Q: What marks the binding site on this target, a bacterial PBP domain-containing protein?

A: An arginine on a helix. Its long, positively charged side chain can pair with acids or accept flat packing, while greasy leucine and methionine side chains lie close by. The binder is a nanobody, so its three CDR loops and some framework residues can all reach the target. Structures and outcomes alike are computed here, not measured, so every verdict is a prediction. Numbers simply count along each chain shown.

Target sequence: MKAKLLFLSVLFLCIKADMSAQVAVIVNKSVPVGSINKAKLLDIYSISEKKWDNGQKIVVFDLKTEDSAKEKFYRYIGKSNAELKKTWMRVQLTGAGSAPQALYSDDEIVSRVASTPGAIGFVELKNVNGSVRVVAKIE

Starting nanobody: QVQLVESGGGLVQAGDSLRLSCAASGRTSSIEAMGWFRQAPGKERERVASIKLRDGKTDYADSVKGRFTISRDNAKRTLYLQMNTLKPEDTAVYYCAAMTEEDAGYWGQGTQVTVSS

Structure prediction before any mutation:
Amino acid sequence: MKAKLLFLSVLFLCIKADMSAQVAVIVNKSVPVGSINKAKLLDIYSISEKKWDNGQKIVVFDLKTEDSAKEKFYRYIGKSNAELKKTWMRVQLTGAGSAPQALYSDDEIVSRVASTPGAIGFVELKNVNGSVRVVAKIE
Amino acid sequence: QVQLVESGGGLVQAGDSLRLSCAASGRTSSIEAMGWFRQAPGKERERVASIKLRDGKTDYADSVKGRFTISRDNAKRTLYLQMNTLKPEDTAVYYCAAMTEEDAGYWGQGTQVTVSS
Repeated sequence: MKAKLLFLSVLFLCIKADMSAQVAVIVNKSVPVGSINKAKLLDIYSISEKKWDNGQKIVVFDLKTEDSAKEKFYRYIGKSNAELKKTWMRVQLTGAGSAPQALYSDDEIVSRVASTPGAIGFVELKNVNGSVRVVAKIE
Repeated sequence: QVQLVESGGGLVQAGDSLRLSCAASGRTSSIEAMGWFRQAPGKERERVASIKLRDGKTDYADSVKGRFTISRDNAKRTLYLQMNTLKPEDTAVYYCAAMTEEDAGYWGQGTQVTVSS
């Protein structure tokens, strides 16, 4: 009886640890917006929107590594990464735009967003630092 | 439903020319656009050139403009990439790609191009 209660407590702690993976959408400090809604994020990541309101080019970063934060981000914007990869292939083959550049870690995304005017990306909230601005948080 | 097979890769020296071919087979009548992508070691795959089959409009990556020419032989169902004035930075695996009107995408297996200095 007590061993079963301890086992359930350990399982509950594992579930709580997974709930800590909040996603932040981050932008370069040059980007002229304070927040971005779900629809705007979908337009940006679909390459339907290519410039910020001030005319600056949007530079879109994707994450190469598969994890729960990446899955959460794409679920939030309403299209899977697989669906968007088809869209990116089409925009490249028809000359309508460029695909997001896939980076290998949250630290690389933070660094590249910080150093690239007009850049946007997503990372786990815990990996954000003061070199970038947060424009959306995803539970 | 569509198969793409690249050929023509190899080892060449800087300044040389090389022509890649991509044979398309299967249900090719629905293809709306084709292109060439490349991937160097440790880098992501990038578009090199594309062609819309309906109107023949082409588009090129800035790094290859004036040196590379994409073309298609409709009778042979073959896509070409003529690569002139090759540079060491052109070293990559080159992939043929096709997108259908039904939003299906296809990739070839790739052909290696190595440009020595």

Q: How does the starting design hold on?

A: The arginine is target Arg90. Binder Glu32 (CDR1) and Asp103 (CDR3) form salt bridges with it, and Met99 (CDR3) lies against it and target Met89. Binder Ala33 and Ser50 sit against target Leu93, with Ser50 also hydrogen-bonding to its backbone. Framework Arg47 hydrogen-bonds to the backbone of target Gln92.

Q: Trial 1 makes p.Ala33Val + p.Asp103Glu + p.Tyr106Lys, one mutation in CDR1 and two in CDR3. What happens?

A: Predicted binding is greatly reduced, so the start remains the best design so far. Asp103 loses its salt bridge with Arg90; as Glu103 it only brushes target Lys86. Val33 still rests on Leu93, and position 106 grazes Met89 either way. The longer acid probably suits this spot less well, but the three mutations cannot be separated.

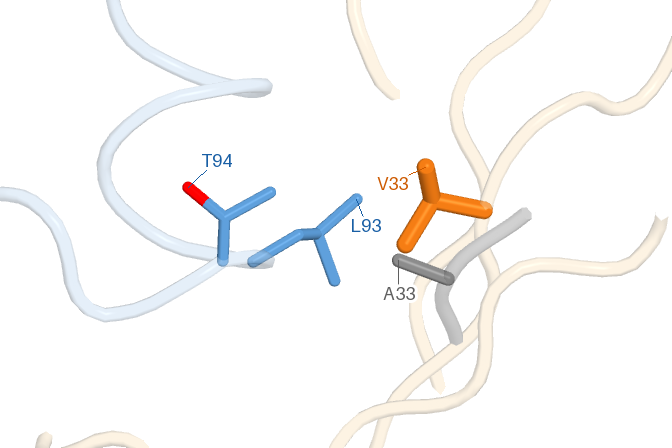
p.Ala33Val near target Leu93 and Thr94, with the old side chain gray, the new one orange and the target's residues blue. Here and below, any dashes link polar atoms that lie close in one sampled model; the text goes by what most predictions agree on, which may be fewer bonds.

Q: Trial 2 makes p.Met99Ser in CDR3, exchanging a long greasy side chain for a small polar one. Does it matter?

A: Yes, predicted binding is improved, and Ser99 is carried forward. Met99 covers both Met89 and Arg90; Ser99 keeps only Arg90. Meanwhile Asp103 gains a hydrogen bond and packing with target Thr87, and Glu32 reaches Thr94, though Arg47 drops its bond to Gln92. The smaller residue may leave its neighbors more room.

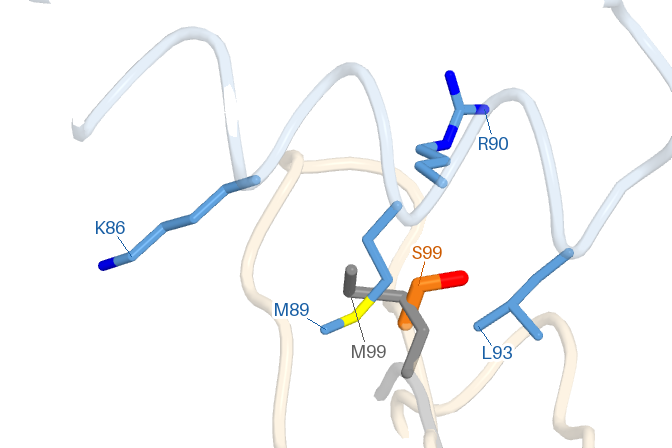
p.Met99Ser with target Lys86, Met89, Arg90 and Leu93.

Q: Trial 3 makes p.Ala33Ile, adding greasy bulk in CDR1. How does that fare?

A: It is computed to be unfavorable, and Ala33 stays. Ile33 meets Leu93 just as Ala33 does, but Glu32 loses Thr94 and framework Glu44 loses a salt bridge with target Lys64. Arg47 regains its bond to the Gln92 backbone. The added bulk may disturb its neighbors in this setting.

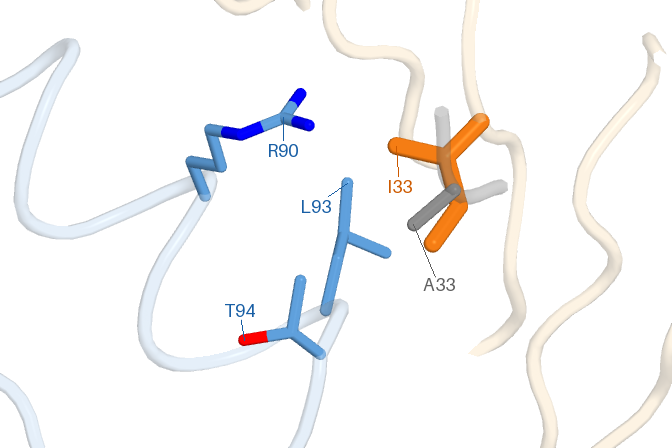
p.Ala33Ile with target Arg90, Leu93 and Thr94.

Q: Trial 4 makes p.Glu32Asp + p.Glu101Val, in CDR1 and CDR3. What do they do?

A: Together they are predicted to weaken binding, so neither is kept. Glu32 bridges Arg90 and touches Thr94, whereas Asp32 here only skims Arg90. Glu101's slight contact with Arg90 vanishes with Val101, and Asp103 loses Thr87. Weaker charge pairing with Arg90 is a likely reason.

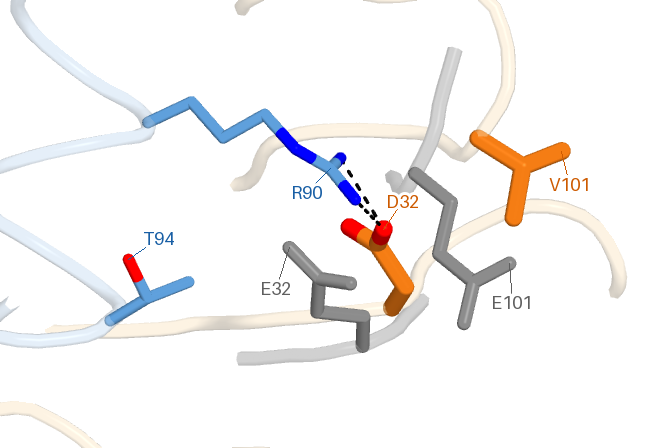
p.Glu32Asp and p.Glu101Val with target Arg90 and Thr94.

Q: Trial 5 makes p.Ala33Ile + p.Glu101Thr + p.Asp103Asn. Is that combination any use?

A: It is predicted to be harmful, and the best design so far is unchanged. Asp103 bridges Arg90 and bonds to Thr87; Asn103 has no charge for the bridge and here loses Thr87 too. Thr101 makes no lasting contact. Ile33 does extend from Leu93 to Thr94, which evidently does not compensate.

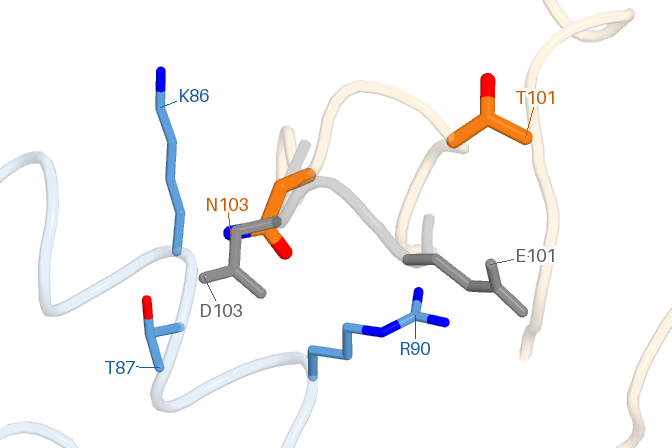
p.Asp103Asn and p.Glu101Thr with target Lys86, Thr87 and Arg90.

Q: Trial 6 makes p.Ser99Ala, removing only a hydroxyl group. Does so small a mutation register?

A: It does: predicted binding is reduced, and Ser99 stays. Ala99 still lies against Arg90, and Lys52 in CDR2 even gains a hydrogen bond to the Thr94 backbone. Asp103, however, loses its packing on Thr87. The missing polar group may matter beside a charged arginine, but the contacts explain the result only in part.

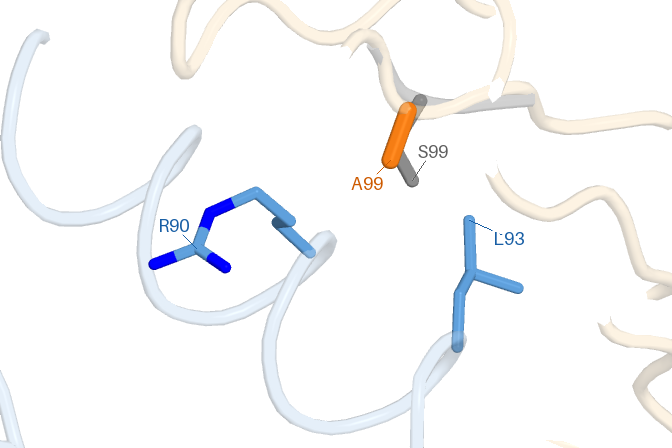
p.Ser99Ala with target Arg90 and Leu93.

Q: Trial 7 makes p.Glu32Asp + p.Ala33Ile + p.Asp103Asn, all seen before in other company. What now?

A: This time predicted binding is improved, and all three are carried forward. Asp32 holds the salt bridge with Arg90, Ile33 covers Leu93 and Thr94, and Asn103 gives up Arg90 but keeps its hydrogen bond to Thr87. Ser99 gains a hydrogen bond to Arg90. One acid plus a polar neighbor may be enough for that arginine; the benefit belongs to the set, not to any one member.

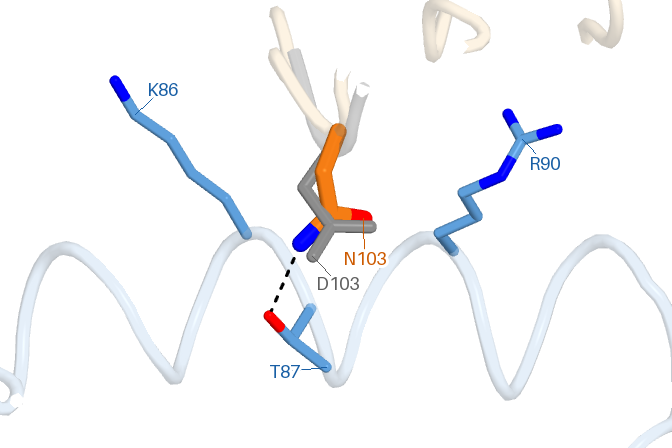
p.Asp103Asn with target Lys86, Thr87 and Arg90.

Q: Trial 8 makes p.Ala98Leu + p.Glu101Asp + p.Gly105Tyr, all in CDR3. Can the loop take them?

A: Predicted binding is reduced by a large margin, and none is kept. Before the mutations, Ala98 and Gly105 graze Met89, Gly105 also grazes Lys86, and Glu101 grazes Arg90. Afterwards the model cannot place the binder reliably, so no contacts can explain the drop. Two much larger side chains may crowd the loop.

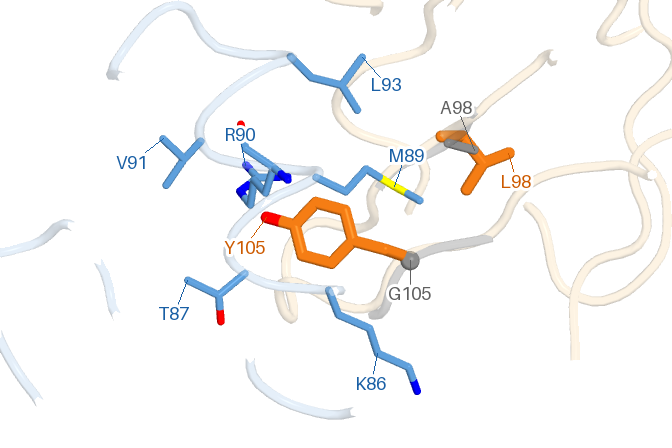
p.Gly105Tyr and p.Ala98Leu, laid onto the earlier design's pose, with target Lys86, Thr87, Met89, Arg90, Val91 and Leu93.

Q: Trial 9 makes p.Asp32Asn + p.Ala98Asp + p.Asn103Ile. How does the interface respond?

A: The set is predicted to weaken binding strongly, and the best design so far stands. Asn32 loses the salt bridge and any firm contact. Ile103 trades Thr87 for Lys85 and Met89, Asp98 merely grazes Met89 and Leu93, and the Arg90 hydrogen bonds from Ser99 and the Thr100 backbone disappear. Losing the negative charge at 32 is a plausible part of the cause.

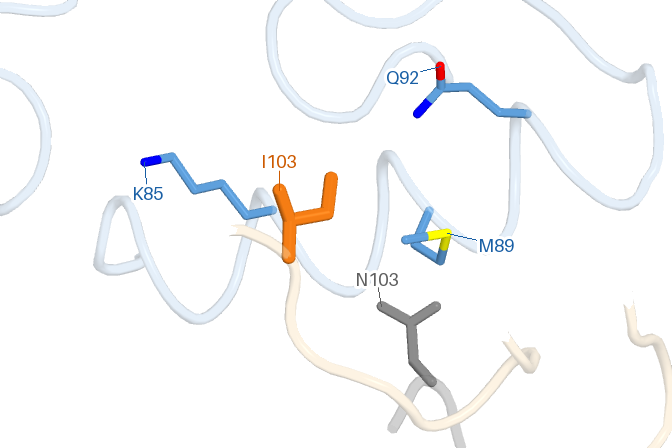
p.Asn103Ile, with the old binder laid onto the new pose, and target Lys85, Met89 and Gln92.

Q: Trial 10 makes p.Gly35Leu + p.Thr100Ser + p.Tyr106Ile, the first in CDR1 and the others in CDR3. What is the result?

A: It is computed to be highly unfavorable, and nothing is carried forward. Gly35 has only a passing contact with Leu93 and Tyr106 with Met89, while the Thr100 backbone bonds to Arg90. The mutated binder has no dependable modelled position, so the contacts cannot say why. Leucine's bulk in place of glycine is one suspect.

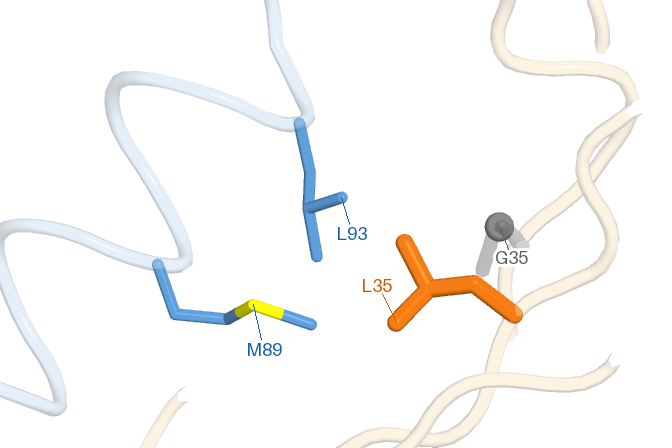
p.Gly35Leu with target Met89 and Leu93.

Q: Trial 11 makes p.Ser99Ala + p.Asn103Asp, the second restoring the starting residue. Does the design tolerate them?

A: No, predicted binding falls sharply, and Ser99 and Asn103 remain. Ala99 still touches Arg90 but cannot replace the serine's hydrogen bond. Asp103 only skims Lys86 and Thr87, where Asn103 bonds to Thr87. Lost polar contacts are the likely reason, with the shares unresolved.

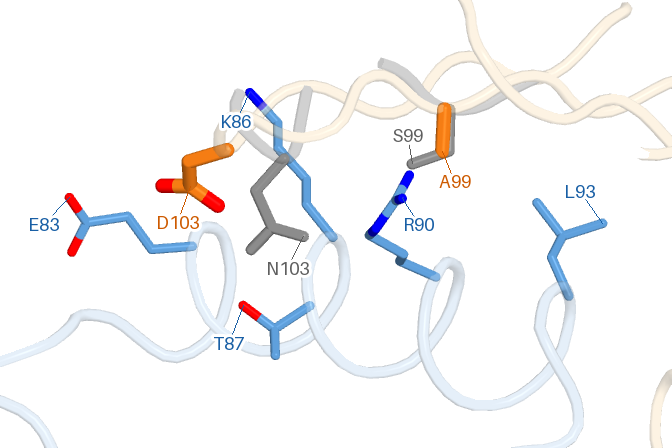
p.Asn103Asp and p.Ser99Ala with target Glu83, Lys86, Thr87, Arg90 and Leu93.

Q: Trial 12 makes p.Asp59Asn + p.Ala104Glu, in CDR2 and CDR3. What changes?

A: The pair is predicted to strengthen binding, and both are carried forward. Ala104 has no firm contact, whereas Glu104 forms a salt bridge with Lys86, a natural match of opposite charges. Position 59 shifts from grazing Gly95 to grazing Leu93 and Thr94. The new bridge is the clearer gain, though the mutations are not tested apart.

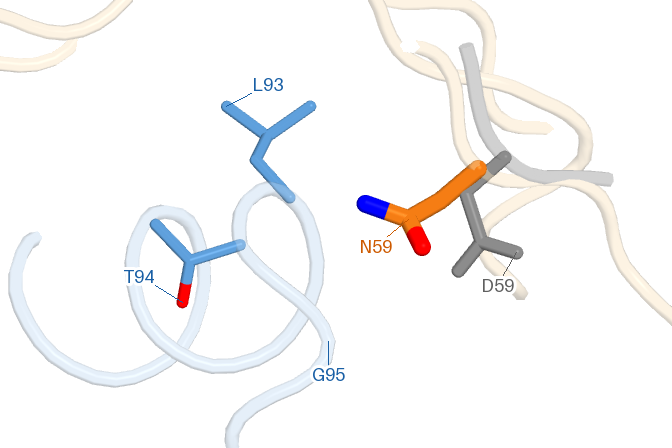
p.Asp59Asn with target Leu93, Thr94 and Gly95.

Q: Trial 13 makes p.Tyr106Lys alone. Is the aromatic ring needed?

A: The predictions favor keeping it: Lys106 is predicted to be harmful. Both residues touch Met89 only lightly, but with lysine Asn103 loses its hydrogen bond and packing with Thr87. A charged chain may suit this greasy neighbor less than an aromatic one, although the contacts do not show how the effect reaches Asn103.

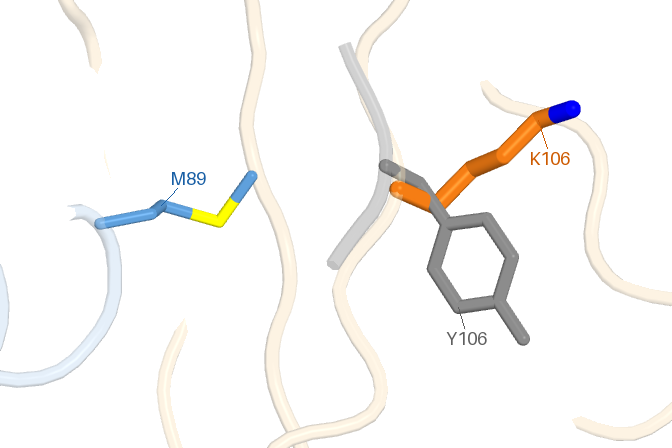
p.Tyr106Lys with target Met89.

Q: Trial 14 makes p.Lys57Arg + p.Asn59Asp + p.Ser99Met, the last two returning to starting residues. Does more grease at 99 help?

A: Not in this set, which is computed to be unfavorable. Met99 spreads over Lys86, Met89, Arg90 and Leu93, but the serine's hydrogen bond to Arg90 is gone. Asn103 turns from Thr87 to bond with Arg90, and Ala97 leaves Met89. Position 57 has no firm contact either way, and Asp59 still only grazes the target. More packing seems not to repay the lost polar contacts.

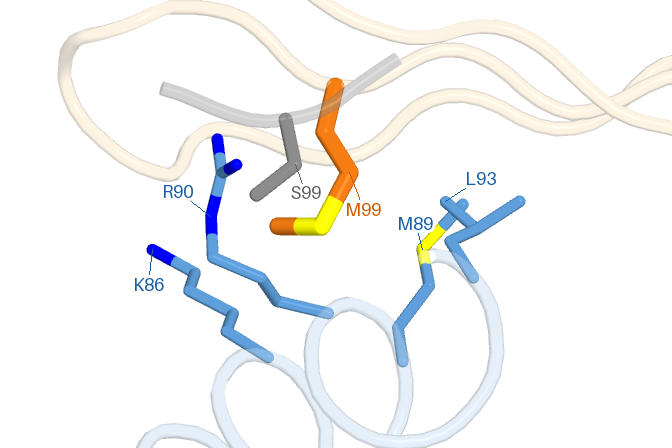
p.Ser99Met with target Lys86, Met89, Arg90 and Leu93.

Q: Trial 15 makes p.Ile33Thr + p.Asn59Gly + p.Ser99Asp. What do these do?

A: Predicted binding is much reduced, and all three are dropped. Thr33 merely skims Leu93, losing the isoleucine's cover there and on Thr94. Gly59 has no firm contact, and Asp99 only brushes Arg90 and Leu93. The Asp32 salt bridge, the Thr100 backbone bond to Arg90 and the Asn103 bond to Thr87 all go. Threonine, smaller and more polar, probably suits greasy Leu93 less well.

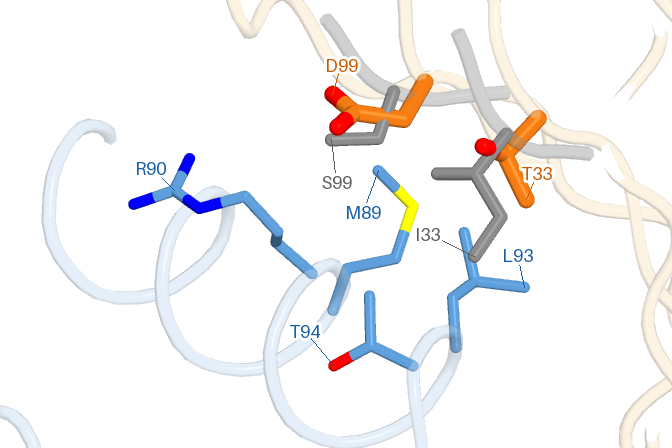
p.Ser99Asp and p.Ile33Thr with target Met89, Arg90, Leu93 and Thr94.

Q: Which design comes out on top?

A: The one from trial 12, predicted to bind far better than the start. It carries p.Glu32Asp + p.Ala33Ile + p.Asp59Asn + p.Met99Ser + p.Asp103Asn + p.Ala104Glu.

Final sequence: QVQLVESGGGLVQAGDSLRLSCAASGRTSSIDIMGWFRQAPGKERERVASIKLRDGKTNYADSVKGRFTISRDNAKRTLYLQMNTLKPEDTAVYYCAASTEENEGYWGQGTQVTVSS

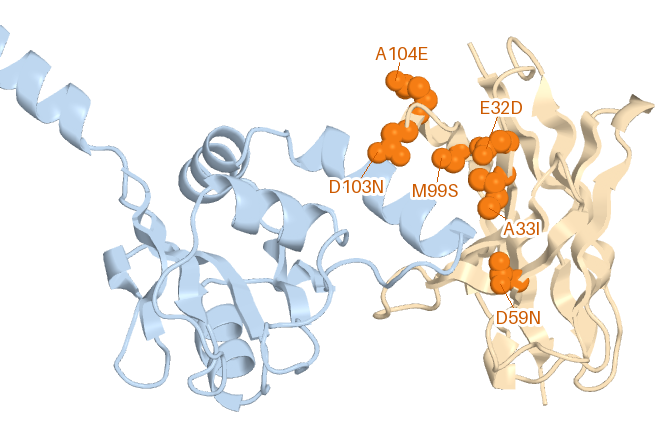
The whole final complex, target pale blue and binder pale orange, with the side chains that differ from the start as orange spheres.

Q: So what does this target want from a binder?

A: The predictions favor answering Arg90 with charge and polarity. Position 32 wants an acid: aspartate works alongside Ile33 and Asn103, while the set containing asparagine fares badly. Position 99 wants serine, which beats methionine and alanine in single swaps; aspartate fails there only in company. Position 103 should keep a polar hold on Thr87, and asparagine does so in the final setting, though aspartate serves earlier. Glutamate at 104 suits Lys86, with credit shared with Asn59.

Leu93 wants a greasy partner at 33. Isoleucine serves in the final combination but is unfavorable when introduced alone, so context matters. Tyrosine at 106 is worth keeping. Framework Phe37, Arg47 and Trp107, with Ser50 in CDR2, also carry the modelled interface, but no trial changes them. Best avoided are lost charge at 32 and, more tentatively, added bulk at 35, 98 and 105, which is seen only in sets that fail.